The target is a DinB superfamily protein from Planctomycetota.

Target sequence: MAASAKRSLDFHTSDEVVAEIQRLRSGGYSRTKNWNLTQVCEHLTATMSGGMDGFGFRLPWILRATIIKWIFNRMLKTRKMSSGPTMDRLKPKSDGADDDDAIIDACIATIERAHAFQGPIEKYPFLNELKVEDWQQFMWMHAGHHLGFLIPKEANVESV

Starting binder sequence: MSEEERELEMVAELLEYIVRLLKSIRDDVEEELAELERAYEEAKEEGFVDYEKKKREYLEDKAELEGAIELAKRFYRYYRRRLEEFRRENR

The two are predicted to dock like this:
Amino acid sequence: MAASAKRSLDFHTSDEVVAEIQRLRSGGYSRTKNWNLTQVCEHLTATMSGGMDGFGFRLPWILRATIIKWIFNRMLKTRKMSSGPTMDRLKPKSDGADDDDAIIDACIATIERAHAFQGPIEKYPFLNELKVEDWQQFMWMHAGHHLGFLIPKEANVESV
Amino acid sequence: MSEEERELEMVAELLEYIVRLLKSIRDDVEEELAELERAYEEAKEEGFVDYEKKKREYLEDKAELEGAIELAKRFYRYYRRRLEEFRRENR
Repeated sequence: MAASAKRSLDFHTSDEVVAEIQRLRSGGYSRTKNWNLTQVCEHLTATMSGGMDGFGFRLPWILRATIIKWIFNRMLKTRKMSSGPTMDRLKPKSDGADDDDAIIDACIATIERAHAFQGPIEKYPFLNELKVEDWQQFMWMHAGHHLGFLIPKEANVESV
Repeated sequence: MSEEERELEMVAELLEYIVRLLKSIRDDVEEELAELERAYEEAKEEGFVDYEKKKREYLEDKAELEGAIELAKRFYRYYRRRLEEFRRENR
């Protein structure tokens, strides 16, 4: 039996992402997967910061121009992310026992920075050309994917 | 660790992720196609709008994904080999 199923969250704005983080933090939640809210926030921060500040490497040109462009265009069209593995360097470092408000606050600040970010994203390792607006949509979709594994207690109670 | 070794490691790790991501997308496309087939069968007497077009699109996506997975695997093996050679030569 699936105890709690992953939620399908489709965020189009940074405000929606922040609101959900705050909802989970203040109202409590259960997890359908290993990561707690703090660990999700660490991962989101690492991913957004990498995009804005640079990862320090790029994939070969041919992969960026063909396969990866196709993948990203499909994700924008479908608004779905597959449940793939996480790169080791982007995994959270905390042990997930307790939530850490400082880490959660830092993630919210990074989301606000990502919202205000004007580029360039030319250093992004996956694509030859990436509009900032498309990158932002990828970040909000990515946040929805990971936050969807956390089920707010308010939603469980209100389903009565 | 030298900057060249670090870059090789990062690209190889990213390629491994890309292969896994492509496989996950393939699984999603296969499930969507299965859902299309079930919906088509359930529609029976009433027909199904654009079934053949949608089916063809999913099959084309699958074929492209299979090719993309193989290409990404070849790049992954190349960068893994380069990393191993670099480490051996710089011991």

Every structure and binding outcome here comes from prediction rather than measurement.

Note: A43G/E64D is expected to leave the complex with the target essentially unchanged. The substitutions remove a methyl group from binder helix 1 and shorten an acid in helix 2. Neither this design nor the start docks convincingly, and the start remains the running best.

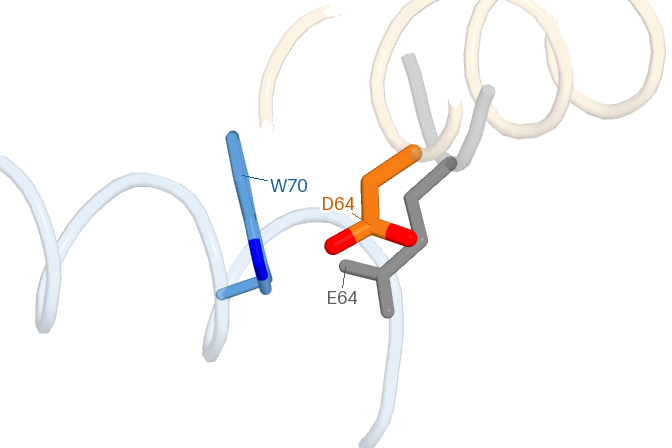
E64D near target Trp70, with the old side chain in gray, the new one in orange and target residues in blue. Throughout, dashed lines are the polar contacts of just the one model drawn; the text goes by what most predictions agree on, which may be fewer bonds.

Introduced into the binder, I25V/D61E gives a predicted affinity that is roughly conserved. Trimming a hydrophobic side chain in helix 1 and lengthening an acid in helix 2 still yields no reliable binding mode, so neither is kept.

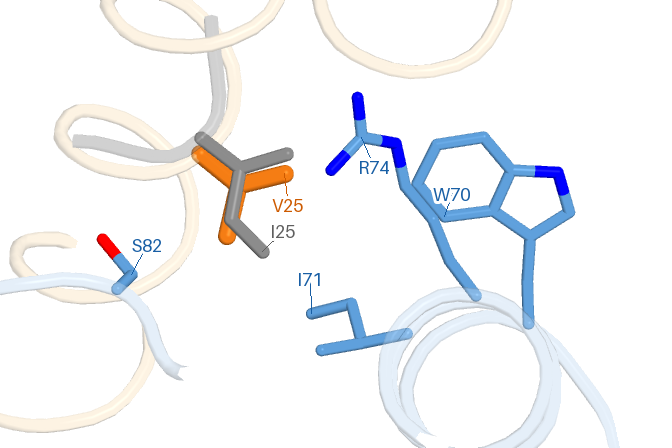
I25V with target Trp70, Ile71, Arg74 and Ser82.

With M10Q/F75Y, the modelled hold of the binder on the target stays about the same. Binder Gln10 now lies against target Phe57, and Tyr75 against target Pro60, Ile62 and Leu63. Reaching this nonpolar surface brings no clear gain, and the start stays in place.

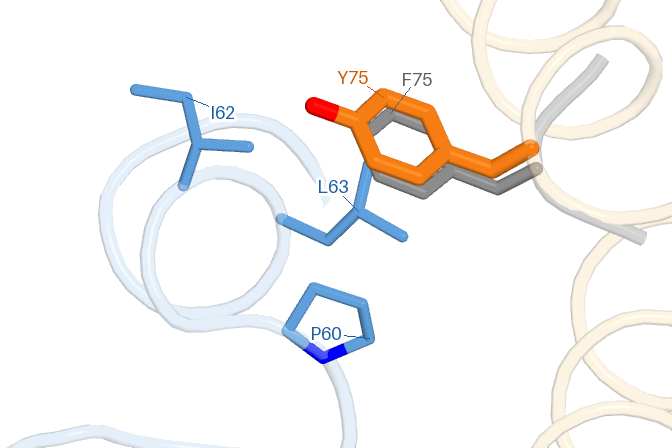
F75Y with target Pro60, Ile62 and Leu63.

The E32L/E64K change is predicted to be neutral for binding. One binder acid becomes hydrophobic and another reverses its charge, but placement on the target remains uncertain. The pair is dropped.

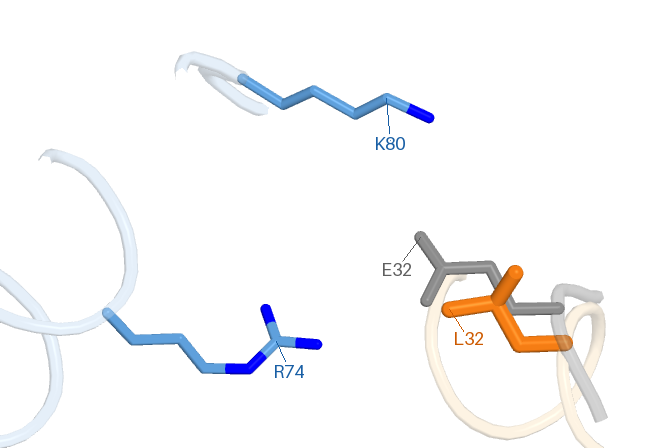
E32L with target Arg74 and Lys80.

Note: E7Y/L65I is expected to strengthen the complex greatly. Where no dependable interface existed, binder Tyr7 hydrogen-bonds to the backbone of target Arg58 and packs against that residue and Pro60, while binder Ile65 meets target Trp70. Tyrosine plausibly suits this loop by offering both a flat ring and a hydroxyl, though either substitution could drive the gain. This design becomes the running best.

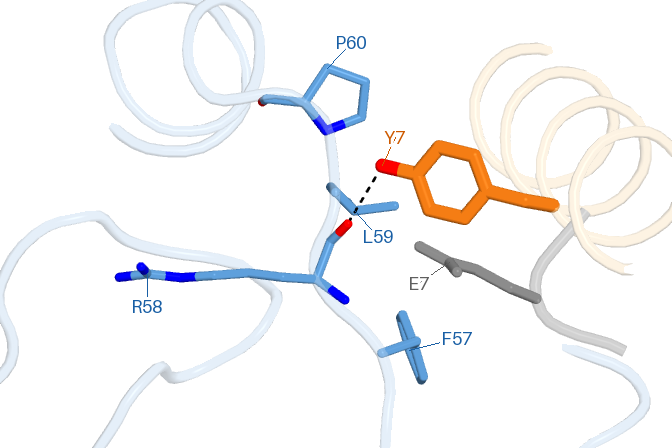
E7Y with target Phe57, Arg58, Leu59 and Pro60.

Introduced into the running best, M10P/R20K gives a predicted affinity that is severely compromised. Binder positions 10 and 20 still touch target Phe57 and Pro85, respectively. Binder Glu13 and Leu14 gain packing on target Met87 and Phe57, but Tyr7 and Glu64 lose theirs on target Arg58 and Trp70. Proline cannot donate a backbone hydrogen bond and may distort helix 1. Both substitutions are discarded.

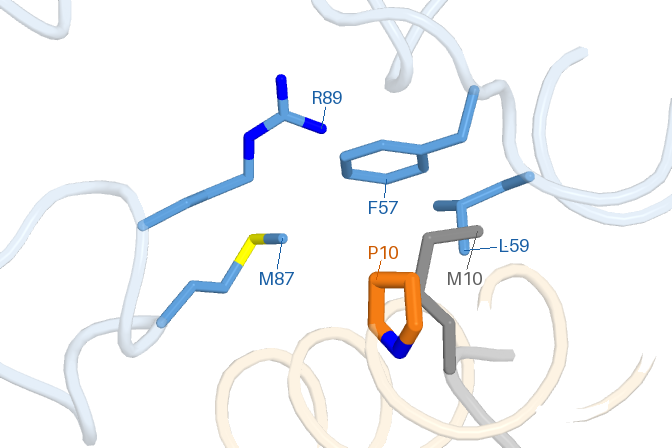
M10P with target Phe57, Leu59, Met87 and Arg89.

With Y17I/Y79W, the modelled hold on the target tightens. Binder Ile17 keeps the old tyrosine's contacts with target Pro85 and Met87, and Trp79 likewise stays on target Pro60. Elsewhere, binder Met10 reaches target Met87, Ile18 reaches target Ile67, and Glu13 hydrogen-bonds to the backbone of target Asp88, although Tyr7 no longer packs on target Arg58. A smaller residue at 17 may let helix 1 settle against the loop. The pair carries forward in the new running best.

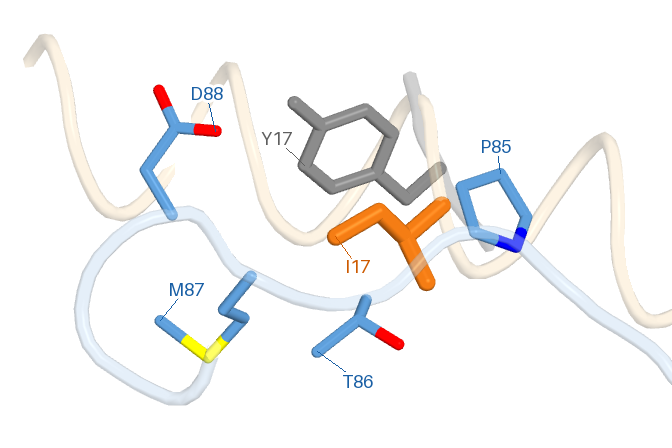
Y17I with target Pro85, Thr86, Met87 and Asp88.

The L14G/L22M change is predicted to hurt binding badly. Binder Leu14 rested on target Leu59, Met87 and Phe126, whereas glycine makes no lasting contact. Binder Met22 preserves leucine's packing on target Ile67, Trp70 and Ile71, but Met10 and Ile18 slip off target Met87 and Ile67. The likelier culprit is glycine, which empties a hydrophobic site and favors helices poorly. The running best stands.

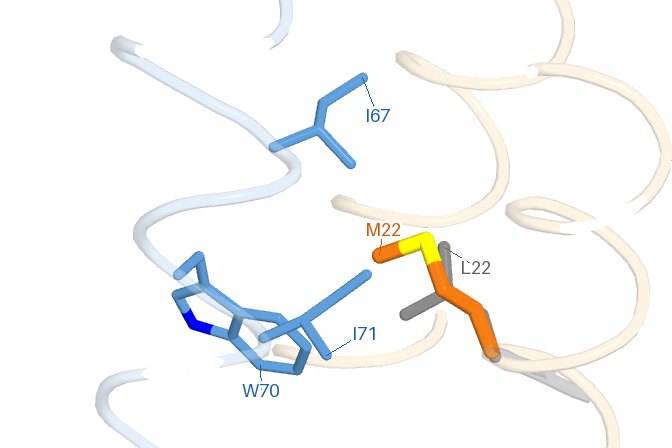
L22M with target Ile67, Trp70 and Ile71.

Note: I18V/L71P is expected to weaken the complex sharply. Binder Val18 keeps target Ile68 but loses Ile67, while binder position 71 only grazes target Ile67 as either leucine or proline. So small a contact change hardly explains the drop, which may instead reflect proline disrupting helix 2. The design is set aside.

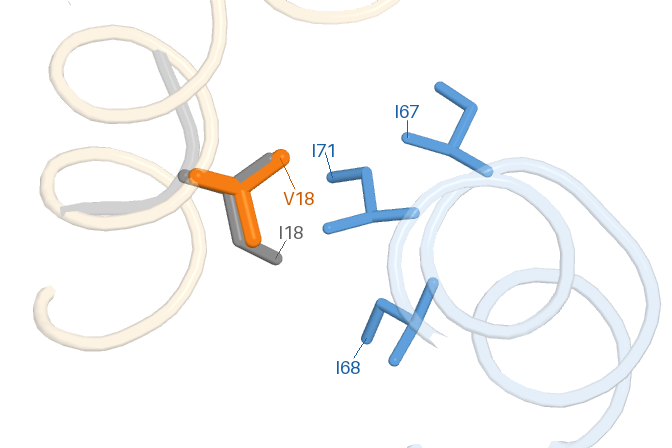
I18V with target Ile67, Ile68 and Ile71.

Introduced together, L14V/I18T gives a predicted affinity that is improved. Binder Val14 retains target Leu59 and Met87 but gives up Phe126. Binder Thr18 only brushes target Ile67, Ile68 and Ile71, where isoleucine packed on the first two, and Met10 gains target Leu59. The contacts do not readily explain the benefit, though smaller side chains may seat the helix better. This design is now the running best.

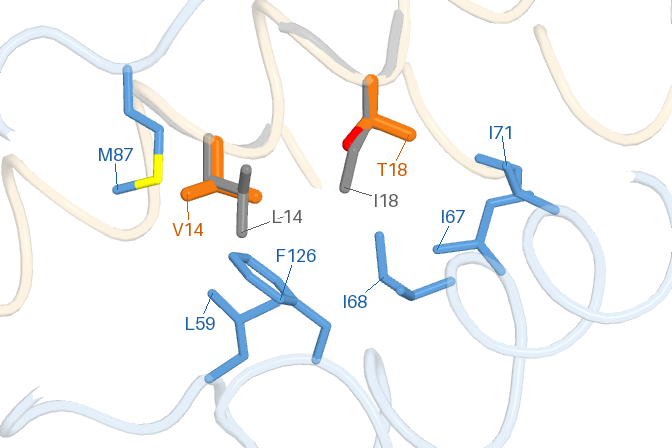
L14V/I18T with target Leu59, Ile67, Ile68, Ile71, Met87 and Phe126.

With L21D/D61I, the modelled hold on the target loosens. Binder Asp21 keeps leucine's packing on target Ser82 and adds hydrogen bonds to it and the Gly84 backbone. However, binder Ile61 forfeits the aspartate's salt bridge to target Arg74. Binder Ser24 and Asp28 lose their hydrogen bonds to the target Ser83 backbone and Ser82, and Ile25 leaves target Arg74. These losses apparently outweigh the new bonds and the added packing of binder Thr18 on target Ile67, so the pair is dropped.

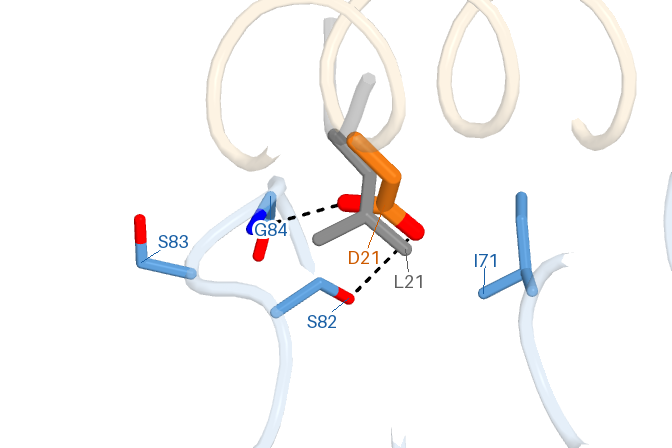
L21D with target Ile71, Ser82, Ser83 and Gly84.

The A12V/I25M change is predicted to be about neutral for binding. Binder position 12 has no persistent target contact either way. At binder position 25, methionine trades target Arg74 for Met75, while Glu64 loses its hydrogen bond and packing with target Trp70. The rearrangement offers no net advantage and is not kept.

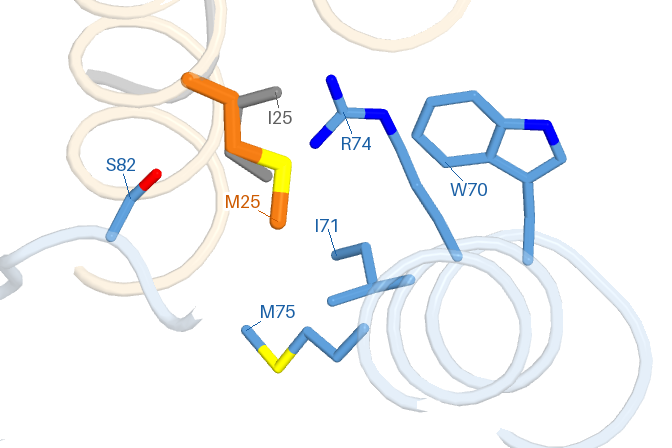
I25M with target Trp70, Ile71, Arg74, Met75 and Ser82.

Note: E13L/L21G is expected to weaken the complex. Binder Leu13 still packs on target Met87 and removes a like-charge approach to target Asp88, but sacrifices the hydrogen bond to that residue's backbone. Binder Gly21 scarcely reaches target Ser82, and Ile17 loses target Met87. The hydrogen bonds from binder Ser24 and Asp28 vanish, as they did in the design with L21D, suggesting that Leu21 helps position them. The running best is retained.

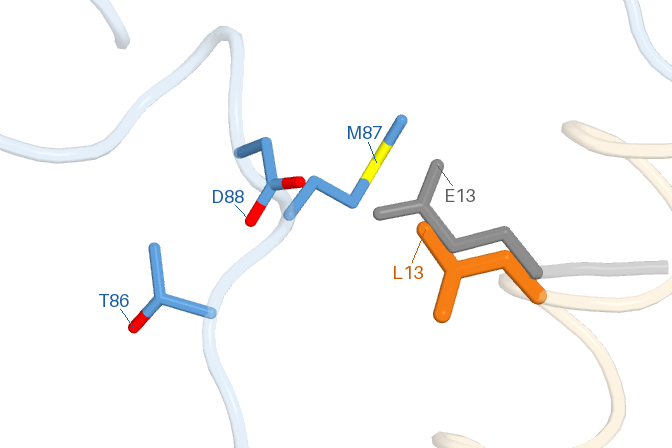
E13L with target Thr86, Met87 and Asp88.

Introduced into the running best, M10I/V11T gives a predicted affinity that is largely conserved. Binder Ile10 keeps target Phe57 but loses Leu59 and Met87, and Thr11 sits on target Pro60 as valine did. Binder Tyr7 loses its hydrogen bond and Arg6 nears the like-charged target Arg89, while Val14 gains target Phe126, perhaps in compensation. Neither substitution carries forward, though their tolerance suggests that the earlier drop with M10P did not come simply from losing methionine.

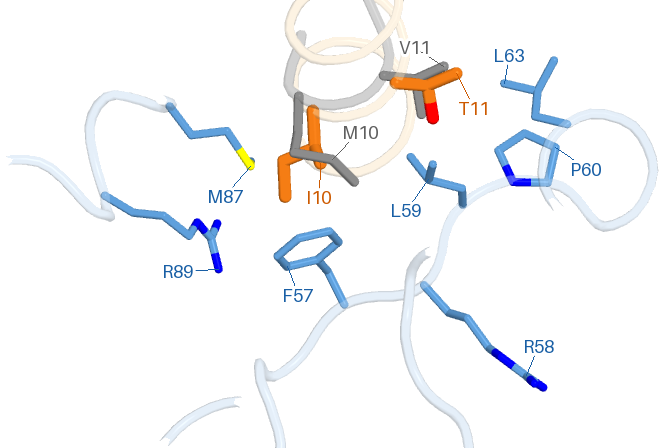
M10I/V11T with target Phe57, Arg58, Leu59, Pro60, Leu63, Met87 and Arg89.

With I25M/E64D, the modelled hold on the target is essentially unchanged. Binder Met25 keeps target Arg74 and adds Trp70. The shorter binder Asp64 gives up glutamate's hydrogen bond and packing with that tryptophan, and Leu22 loses its contact there too. Methionine may partly cover the vacated surface. The running best stays as it is.

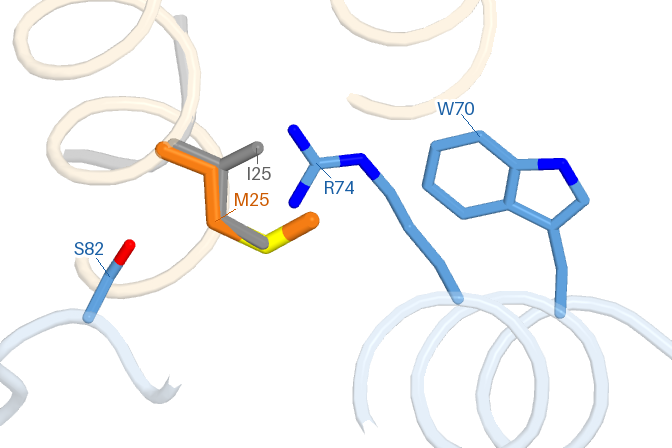
I25M with target Trp70, Arg74 and Ser82.

The E13L/F75M change is predicted to hurt binding. Binder Leu13 again keeps target Met87 while shedding both the backbone hydrogen bond and the charge repulsion at target Asp88. Binder Met75 retains target Leu63 and Ile67 but misses Ile62, which phenylalanine covered. Both designs containing E13L fare worse, hinting that the hydrogen bond outweighs the repulsion, although neither isolates it. The pair is discarded.

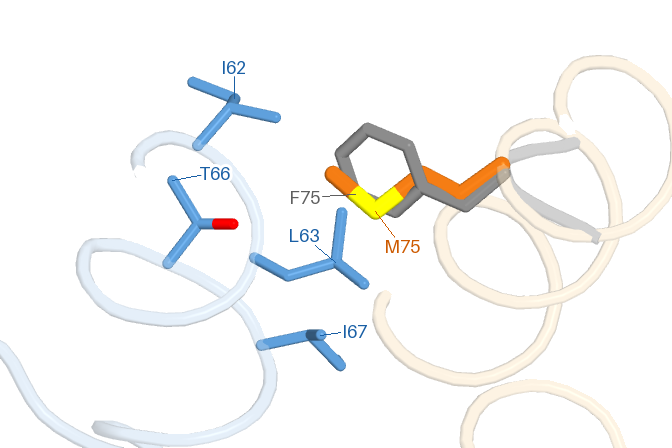
F75M with target Ile62, Leu63, Thr66 and Ile67.

The overall best design carries E7Y/L14V/Y17I/I18T/L65I/Y79W. It has a confidently modelled interface and is predicted to bind far better than the start.

Final binder sequence: MSEEERYLEMVAEVLEITVRLLKSIRDDVEEELAELERAYEEAKEEGFVDYEKKKREYLEDKAEIEGAIELAKRFYRYWRRRLEEFRRENR

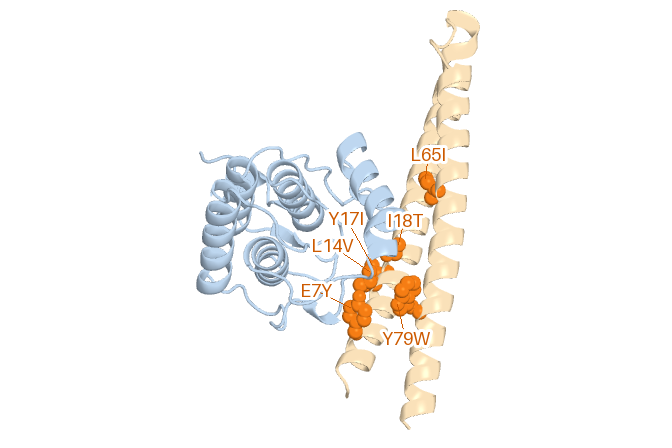
The final complex, with the target in pale blue, the binder in pale orange and side chains that differ from the start as orange spheres.

The predictions favor a binder that lays nonpolar side chains across the target's hydrophobic helix and flanking loops. Binder Tyr7, Val11 and Trp79 gather around target Pro60, with the tyrosine also bonding to the Arg58 backbone. Aliphatic side chains at binder positions 10, 14 and 17 cover target Phe57, Leu59, Pro85 and Met87. Binder Leu15, Leu22, Ala68 and aromatic Phe75 cover the target helix from Ile62 to Ile71, while Ile25 and Ile65 rest on target Arg74. Extra bulk is not always favored, since valine at binder position 14 and threonine at 18 do well together.

Around this packing, the models favor polar partners: binder Glu13 for the target Asp88 backbone, Ser24 and Asp28 for the target's Ser83 backbone and Ser82 with binder Leu21 alongside, and Glu32 and Asp61 for target Lys80 and Arg74. Binder positions 10, 11, 12, 25 and 64 appear to tolerate conservative substitutions. With the caution that every substitution was made in a pair, the predictions argue against proline within either helix, glycine at 14 or 21, aspartate at 21, and hydrophobic replacements for Glu13 or Asp61.